Researcher: A glutamate sits among the hydrophobic side chains of this site on the SpoIIAA-like protein from Litorimonas, and a nanobody lies against it.

Target: MIKTHNMELDVKDGIAYIGIGGRLTETEMSTALDWLGVQTDEHAQFNLCVTMHKLNMPSLGAAKEELSRLDEVFEMLKSVPKAAVISESQFIRAAAAIEGALIPNLKIKAYETKDRAKAIMWLKAG

Starting nanobody: QVQLQESGGGLVQPGGSLTLSCAASGYTFSSYNSGWFRQAPGKENEGVAAIFAISGATTYADSVKGRFTISRDNAKDTVYLRMNSLKPEDTAIYYCASFPFIIIIPPSSSYWGQGTQVTVSS

Predicted complex (target, then binder):
């Protein structure tokens, strides 16, 4: 489990949990990308559970870090058959559901915070 | 080089209208989703509207539904935000964003403009 000011990373029962609570720094982005790389190396497949309150404008350093490593993100997605997005924001839930239709071999479902248990059940089912 | 340039901001009275534009260059605009985000003084940013490249689907923050309309013109590599019935609480710096993903580490996989100020006041 990794916990920083603006994010929380954990793995349990084949699910990688990513909590984003604020504007990520360059160091936080690097930590998250390194951590995802480890999950990809250690597991043939894993599912994602992303919790996110608001879309935050990234720091310049964080944006540059992710862009320079975007190929790593695409490679990791090949190992992820399911992702759940948990948010109190209807905007984020609608955006996530639409985005899921665009990524081949990845199923995305969006949930309100009160339905977190349902999201985890769906991620564990198959 | 990727560039997003917002324009169309300004001072407007309550109940007025503005249309924001965001011109994109340096990437395949038609392959990316586009959105408008805003940051009011002393507040965190919030998503205002998004339009999805392949489906053309749109989504809006509850606070702007029925008043704001996002649209895009792939021939001009431009996304628009038409804002009607403006209120003082719409006062903010408005940022254009272009993004491939939202679910992994959003919005840090996106491109952002420099912002345009919208002020709603008499």
């Amino acid at each position: 489990m990794i916990k920083t000011h603006n994010m929380e990373l954990d793995v349990k029962d084949g699910i990688a949990y990513i909590g984003i609570g604020g504007r990520l720094t360059e160091t936080e982005m690097s930590t998250a990308l390194d951590w995802l790389g480890v999950q990809t190396d250690e597991h043939a497949q894993f599912n994602l559970c992303v919790t996110m309150h608001k879309l935050n404008m990234p720091s310049l350093g964080a944006a540059k870090e992710e862009l320079s490593r975007l190929d790593e993100v695409f490679e990791m997605l090949k190992s992820v058959p399911k992702a759940a997005v948990i948010s109190e924001s209807q905007f984020i839930r609608a955006a996530a559901a639409i985005e899921g239709a665009l990524i081949p071999n990845l199923k995305i479902k969006a949930y309100e915070t009160k339905d977190r248990a349902k999201a985890i059940m769906w991620l564990k089912a198959g | 080089q990727v560039q997003l340039q917002e324009s169309g901001g300004g001072l407007v009275q309550p109940g007025g209208s503005l249309t924001l534009s965001c011109a994109a260059s340096g990437y395949t605009f038609s392959s990316y989703n586009s959105g408008w985000f805003r940051q009011a003084p002393g507040k965190e940013n919030e998503g205002v509207a998004a339009i999805f490249a392949i489906s053309g689907a749109t989504t809006y923050a509850d606070s702007v539904k029925g008043r704001f309309t996002i649209s895009r013109d792939n021939a001009k590599d431009t996304v628009y935000l038409r804002m009607n019935s403006l209120k003082p609480e719409d006062t903010a710096i408005y940022y254009c964003a272009s993004f491939p993903f939202i679910i992994i580490i959003p919005p840090s996989s996106s491109y952002w403009g420099q912002g345009t100020q919208v002020t709603v006041s008499s």

How do they meet?

Modeller: That glutamate is target E99, which accepts backbone hydrogen bonds from binder I102 and I103 in CDR3. CDR2 covers the same helix, and later CDR3 residues reach target E66. Numbering is sequential along each chain, without an antibody scheme. All structures and outcomes here come from prediction, with nothing measured at the bench.

Researcher: With that nanobody as the reference, what does N33K/I103T do?

Modeller: It is predicted to weaken binding, and no reliable pose emerges. Binder N33 in CDR1 has no stable contact, whereas I103 nestles against target V85, A96 and I108. A smaller, polar threonine may suit that greasy pocket poorly, though the lysine could also contribute.

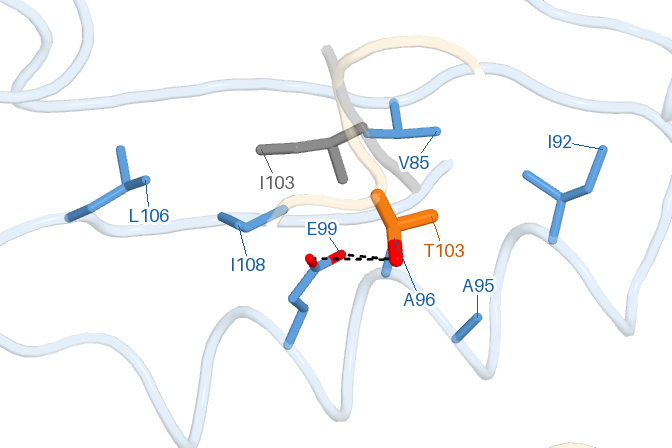
I103T near target V85, A96, E99 and I108, with the old side chain gray, the new one orange and target residues blue. Each close-up shows one of several predicted models, with close polar atoms joined by dashes; the text follows the consensus of the predictions, so the two can differ.

Researcher: And F52L/I105P?

Modeller: This variant is less likely to bind, by the model, which cannot place it confidently. Binder F52 in CDR2 spans target A95, I98, E99 and L102, while CDR3's I105 touches target M29. Leucine gives up the flat ring and proline constrains the backbone, so either could be responsible.

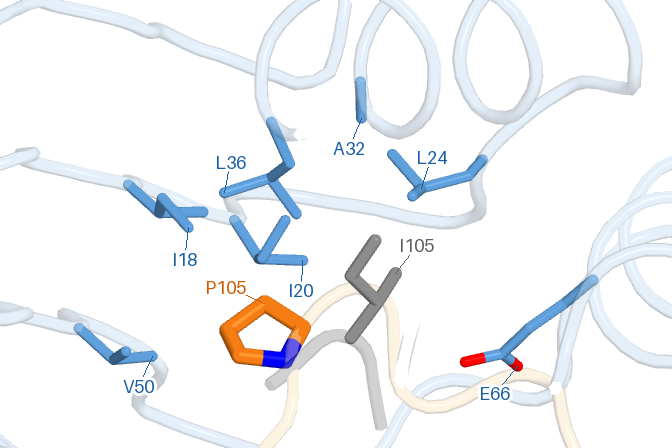
I105P with target I20, L24 and L36.

Researcher: What about F52L/S108G?

Modeller: The pair is computed to be unfavorable, again without a dependable pose. Glycine removes the CDR3 serine side chain that meets target P58 and hydrogen-bonds to E66. The recurrence of F52L casts suspicion on losing the ring, without isolating it.

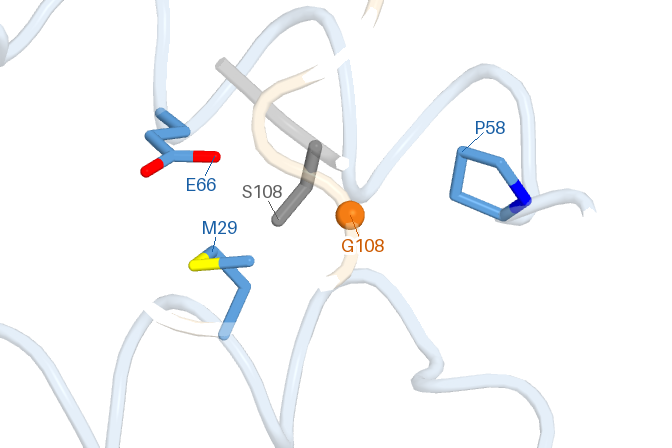
S108G with target M29, P58 and E66.

Researcher: How does F52V/P107V fare?

Modeller: Binding is predicted to weaken, and the placement is uncertain. Binder P107 only grazes target L55, N56 and P58, though it may shape CDR3. Every aliphatic replacement of F52 so far accompanies a setback, suggesting that this helix face prefers a broad ring.

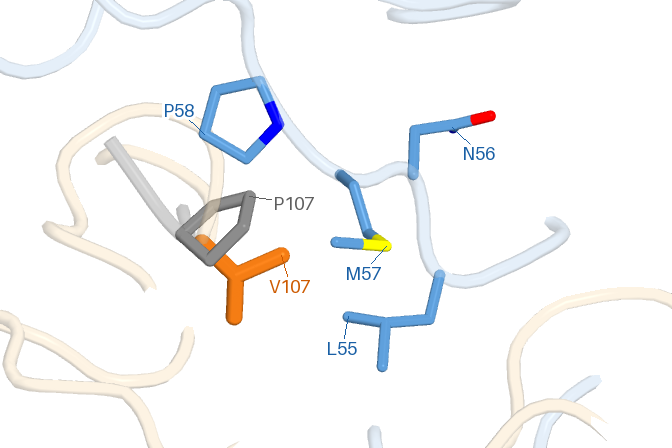
P107V with target L55, N56 and P58.

Researcher: What happens with S109G?

Modeller: It is predicted to strengthen binding and becomes the reference. This CDR3 position stops resting against target E66 but keeps its backbone hydrogen bond to it. Binder I104 gains contact with target V73, and P107 with target M52. Glycine's flexibility perhaps lets the loop settle more closely.

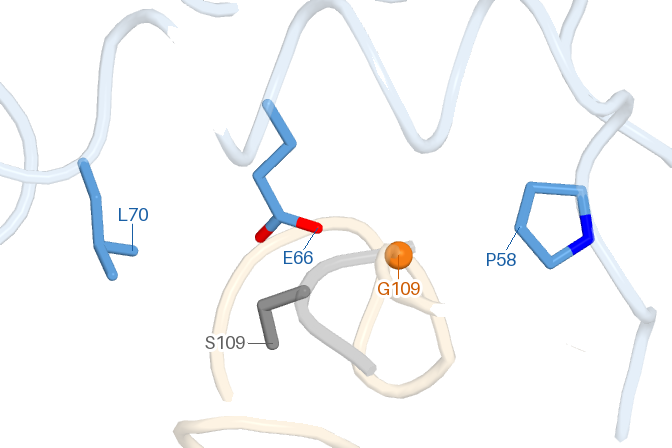
S109G with target P58, E66 and L70.

Researcher: And S108F on that background?

Modeller: Predicted binding is essentially unchanged, so the reference stays. The serine lies against target P58, whereas phenylalanine reaches L55 and I92. Meanwhile binder I102 loses its packing against target E99, and I104 against V73. The gains and losses may cancel.

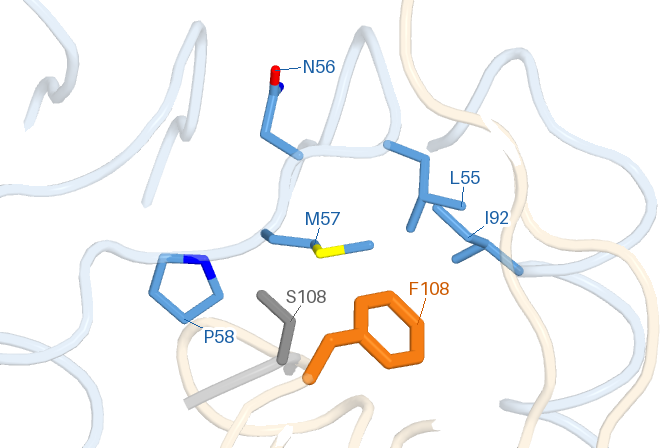
S108F with target L55, P58 and I92.

Researcher: What does P100L/I104L give?

Modeller: A variant more likely to bind, by the model, and both CDR3 substitutions carry forward. Binder position 100 touches target L70 before and after. L104 keeps target L77 but drops V73, and P107 leaves target M52. The contacts don't explain the gain, and neither leucine can be credited alone.

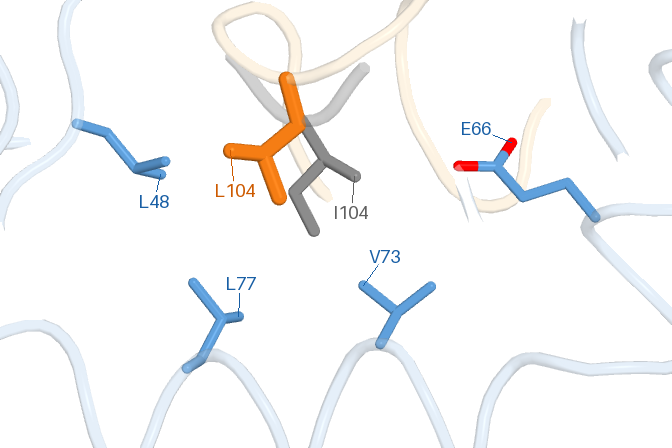
I104L with target V73 and L77.

Researcher: What about F101P/L104W?

Modeller: That is computed to be strongly unfavorable. In the reference, binder F101 fits against target F74, L77 and I103, and L104 against L77. Proline merely brushes target E99, and tryptophan V50. The pose shifts: binder Y32 meets target L67, but I102 loses its bond to E99 and binder I103 leaves V85. Removing one ring while adding a bulkier one nearby plausibly unseats CDR3.

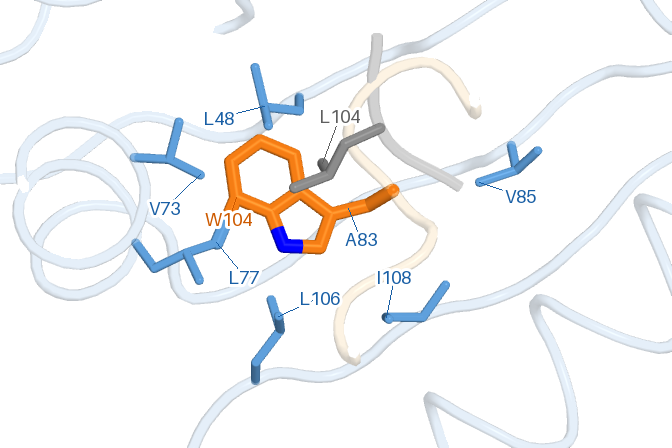
L104W with target V73, L77 and V85.

Researcher: And I103Q/L104G?

Modeller: The model makes this less likely to bind. Binder I103 contacts target V85, A96, E99 and I108, but glutamine only skims E99. Glycine gives up target L77 and finds no lasting partner. Binder Y32 reaches target L67, which apparently cannot make up for two missing hydrophobic anchors.

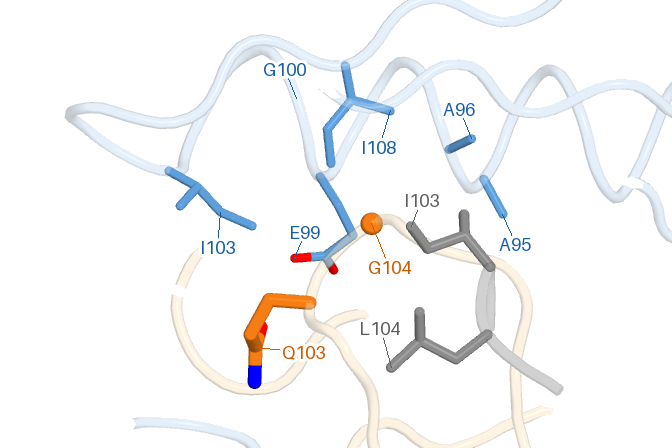
I103Q/L104G, with the old binder laid onto the new pose, near target A96, E99 and I108.

Researcher: How about I102L/G109Q?

Modeller: It is predicted to weaken binding sharply, leaving no trustworthy pose. Both positions make backbone hydrogen bonds in the reference: I102 to target E99, while also touching A95, and G109 to E66. Different branching at 102 or added bulk at 109 might disturb that geometry, but their effects can't be separated.

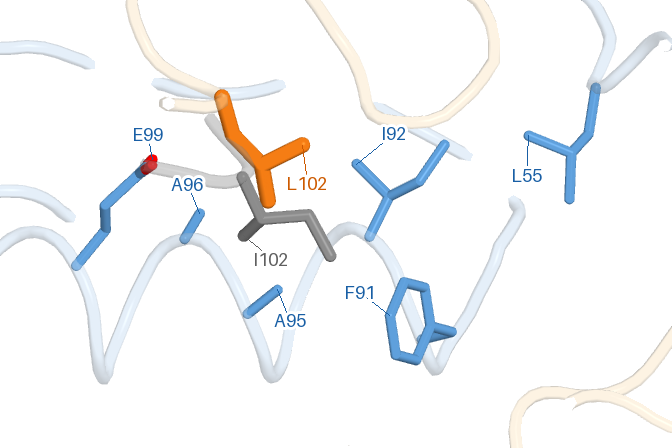
I102L with target F91, A95 and E99.

Researcher: What comes of T59I/F101P?

Modeller: The combination is computed to be unfavorable. In CDR2, isoleucine keeps the threonine's contacts with target F91, A95 and I98 and adds A94. Proline again forfeits F101's hydrophobic partners. Binder F37 and L104 gain target M57 and V73 respectively, but F52 slips off E99 and L102, and binder I103 off A96. F101P is the likelier culprit, although it never appears alone.

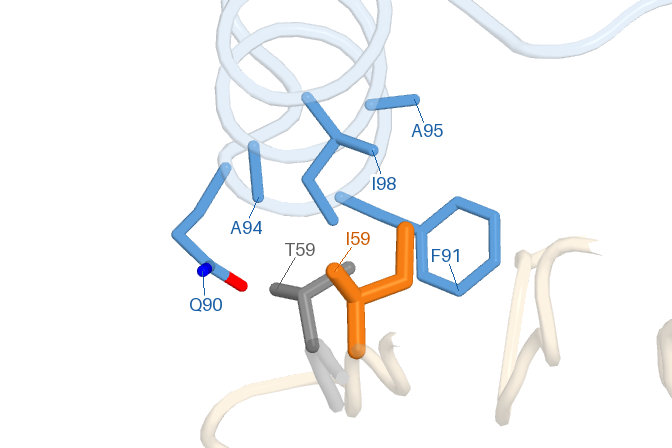
T59I with target F91, A94, A95 and I98.

Researcher: And T59D/S110R?

Modeller: This variant is far less likely to bind, by the model, and has no convincing pose. Binder T59 faces the nonpolar target F91, A95 and I98, while CDR3's S110 lightly touches M57, P58 and L67. Both substitutions bring charge to largely hydrophobic surroundings, where shedding water is probably costly.

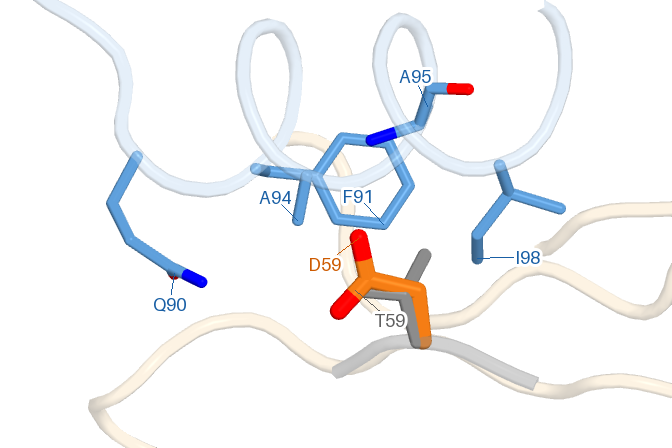
T59D, with the variant laid onto the earlier design's pose, near target F91, A95 and I98.

Researcher: What does P107L/S108G do?

Modeller: Predicted binding stays about level, and neither substitution is kept. Leucine reaches target I18, where proline only grazes N56 and E66. Glycine loses the serine's hydrogen bond to E66, and binder I103 stops packing against target E99. That serine bond seems dispensable here, which adds to the suspicion of F52L in the earlier pairing.

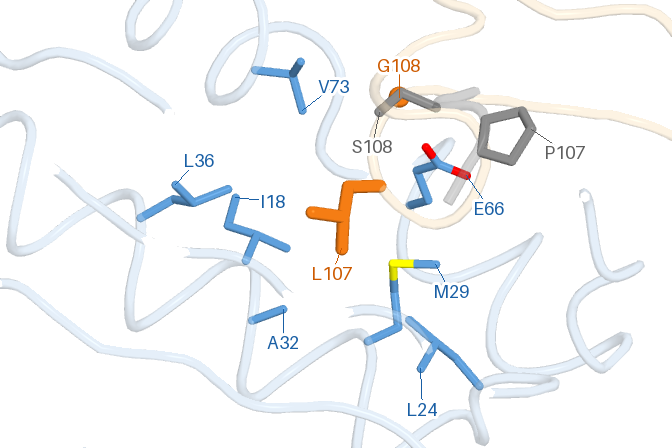
P107L/S108G, with the old binder laid onto the new pose, near target I18 and E66.

Researcher: What about F52Y/I103V?

Modeller: Together they are computed to be favorable, and this becomes the reference. Tyrosine keeps a ring against target I98, E99 and L102, giving up A95 but adding a hydrogen bond to E99. Valine holds target V85, A96 and E99, trades I108 for A95, and restores the backbone bond to E99 seen at the start. Binder F37 also gains target M57. Both seem to satisfy the glutamate while preserving hydrophobic cover, though their shares are unknown.

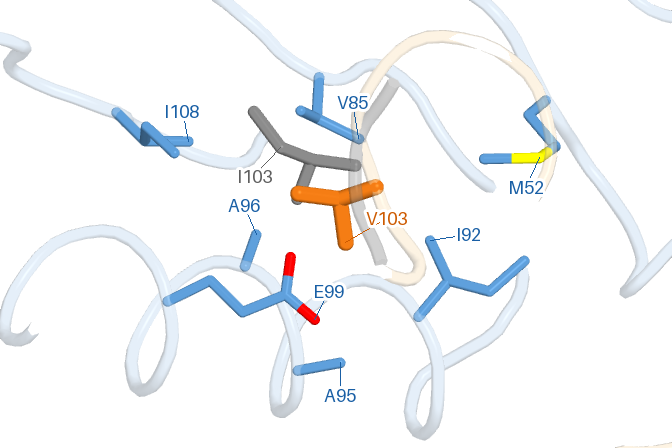
I103V with target V85, A95, A96 and E99.

Researcher: And P107R?

Modeller: It is predicted to weaken binding. Proline rests on target M57, while arginine reaches L55, N56 and P58 and hydrogen-bonds to the N56 backbone. Binder S108 also gains a backbone bond to target E66. However, binder A50 loses target F91, and D62 its backbone bond to Q90, so the local gains may come at the expense of seating elsewhere.

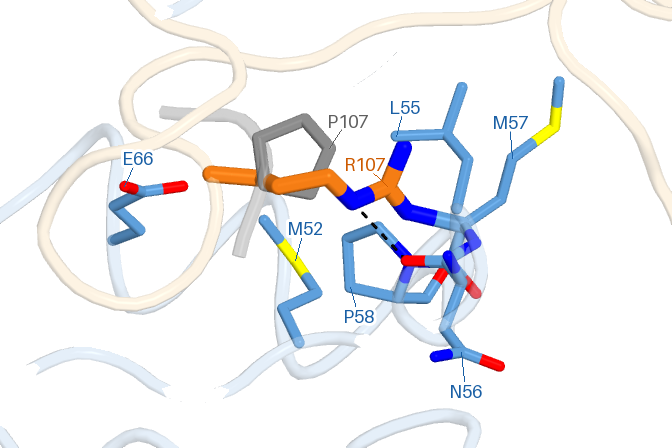
P107R with target L55, N56, M57 and P58.

Researcher: Which design is best overall?

Modeller: The one carrying F52Y/P100L/I103V/I104L/S109G. It is much more likely to bind than the start, by the model, with moderate confidence in the interface.

Final nanobody: QVQLQESGGGLVQPGGSLTLSCAASGYTFSSYNSGWFRQAPGKENEGVAAIYAISGATTYADSVKGRFTISRDNAKDTVYLRMNSLKPEDTAIYYCASFLFIVLIPPSGSYWGQGTQVTVSS

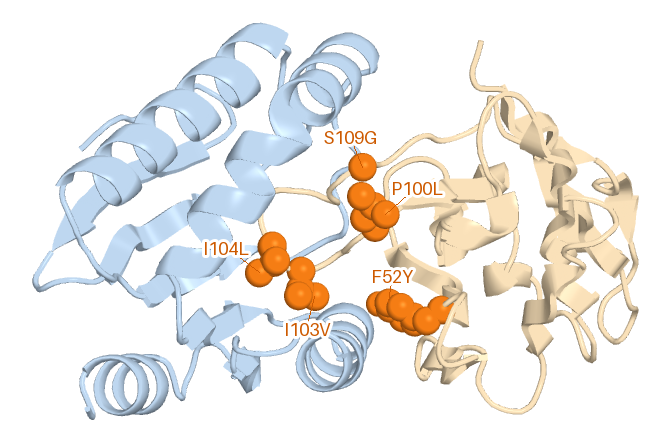
The whole final complex, with the target pale blue, the binder pale orange and side chains that differ from the start as orange spheres.

Researcher: What does this target want from a binder?

Modeller: The predictions favor hydrophobic packing around well-placed hydrogen bonds to two target glutamates. E99 takes them from binder Y52 and the backbone at 102 and 103, and E66 from S108 and the backbone at 109, where glycine beats serine.

On the binder, they favor aromatic rings at 52 and 101, isoleucine at 102, a branched nonpolar residue at 103 against target V85 and A96, and leucine at 104 against L77, alongside L100. An uncharged residue at 59 suits target F91 and I98, while framework F37 and W112 cover target M57. Position 108 appears tolerant.

They disfavor arginine at 107 despite its added contacts. With less certainty, because these substitutions come in pairs, they argue against aliphatic residues at 52, proline at 101, polar side chains at 103, glycine or tryptophan at 104, bulk at 109, and charge at 59 or 110.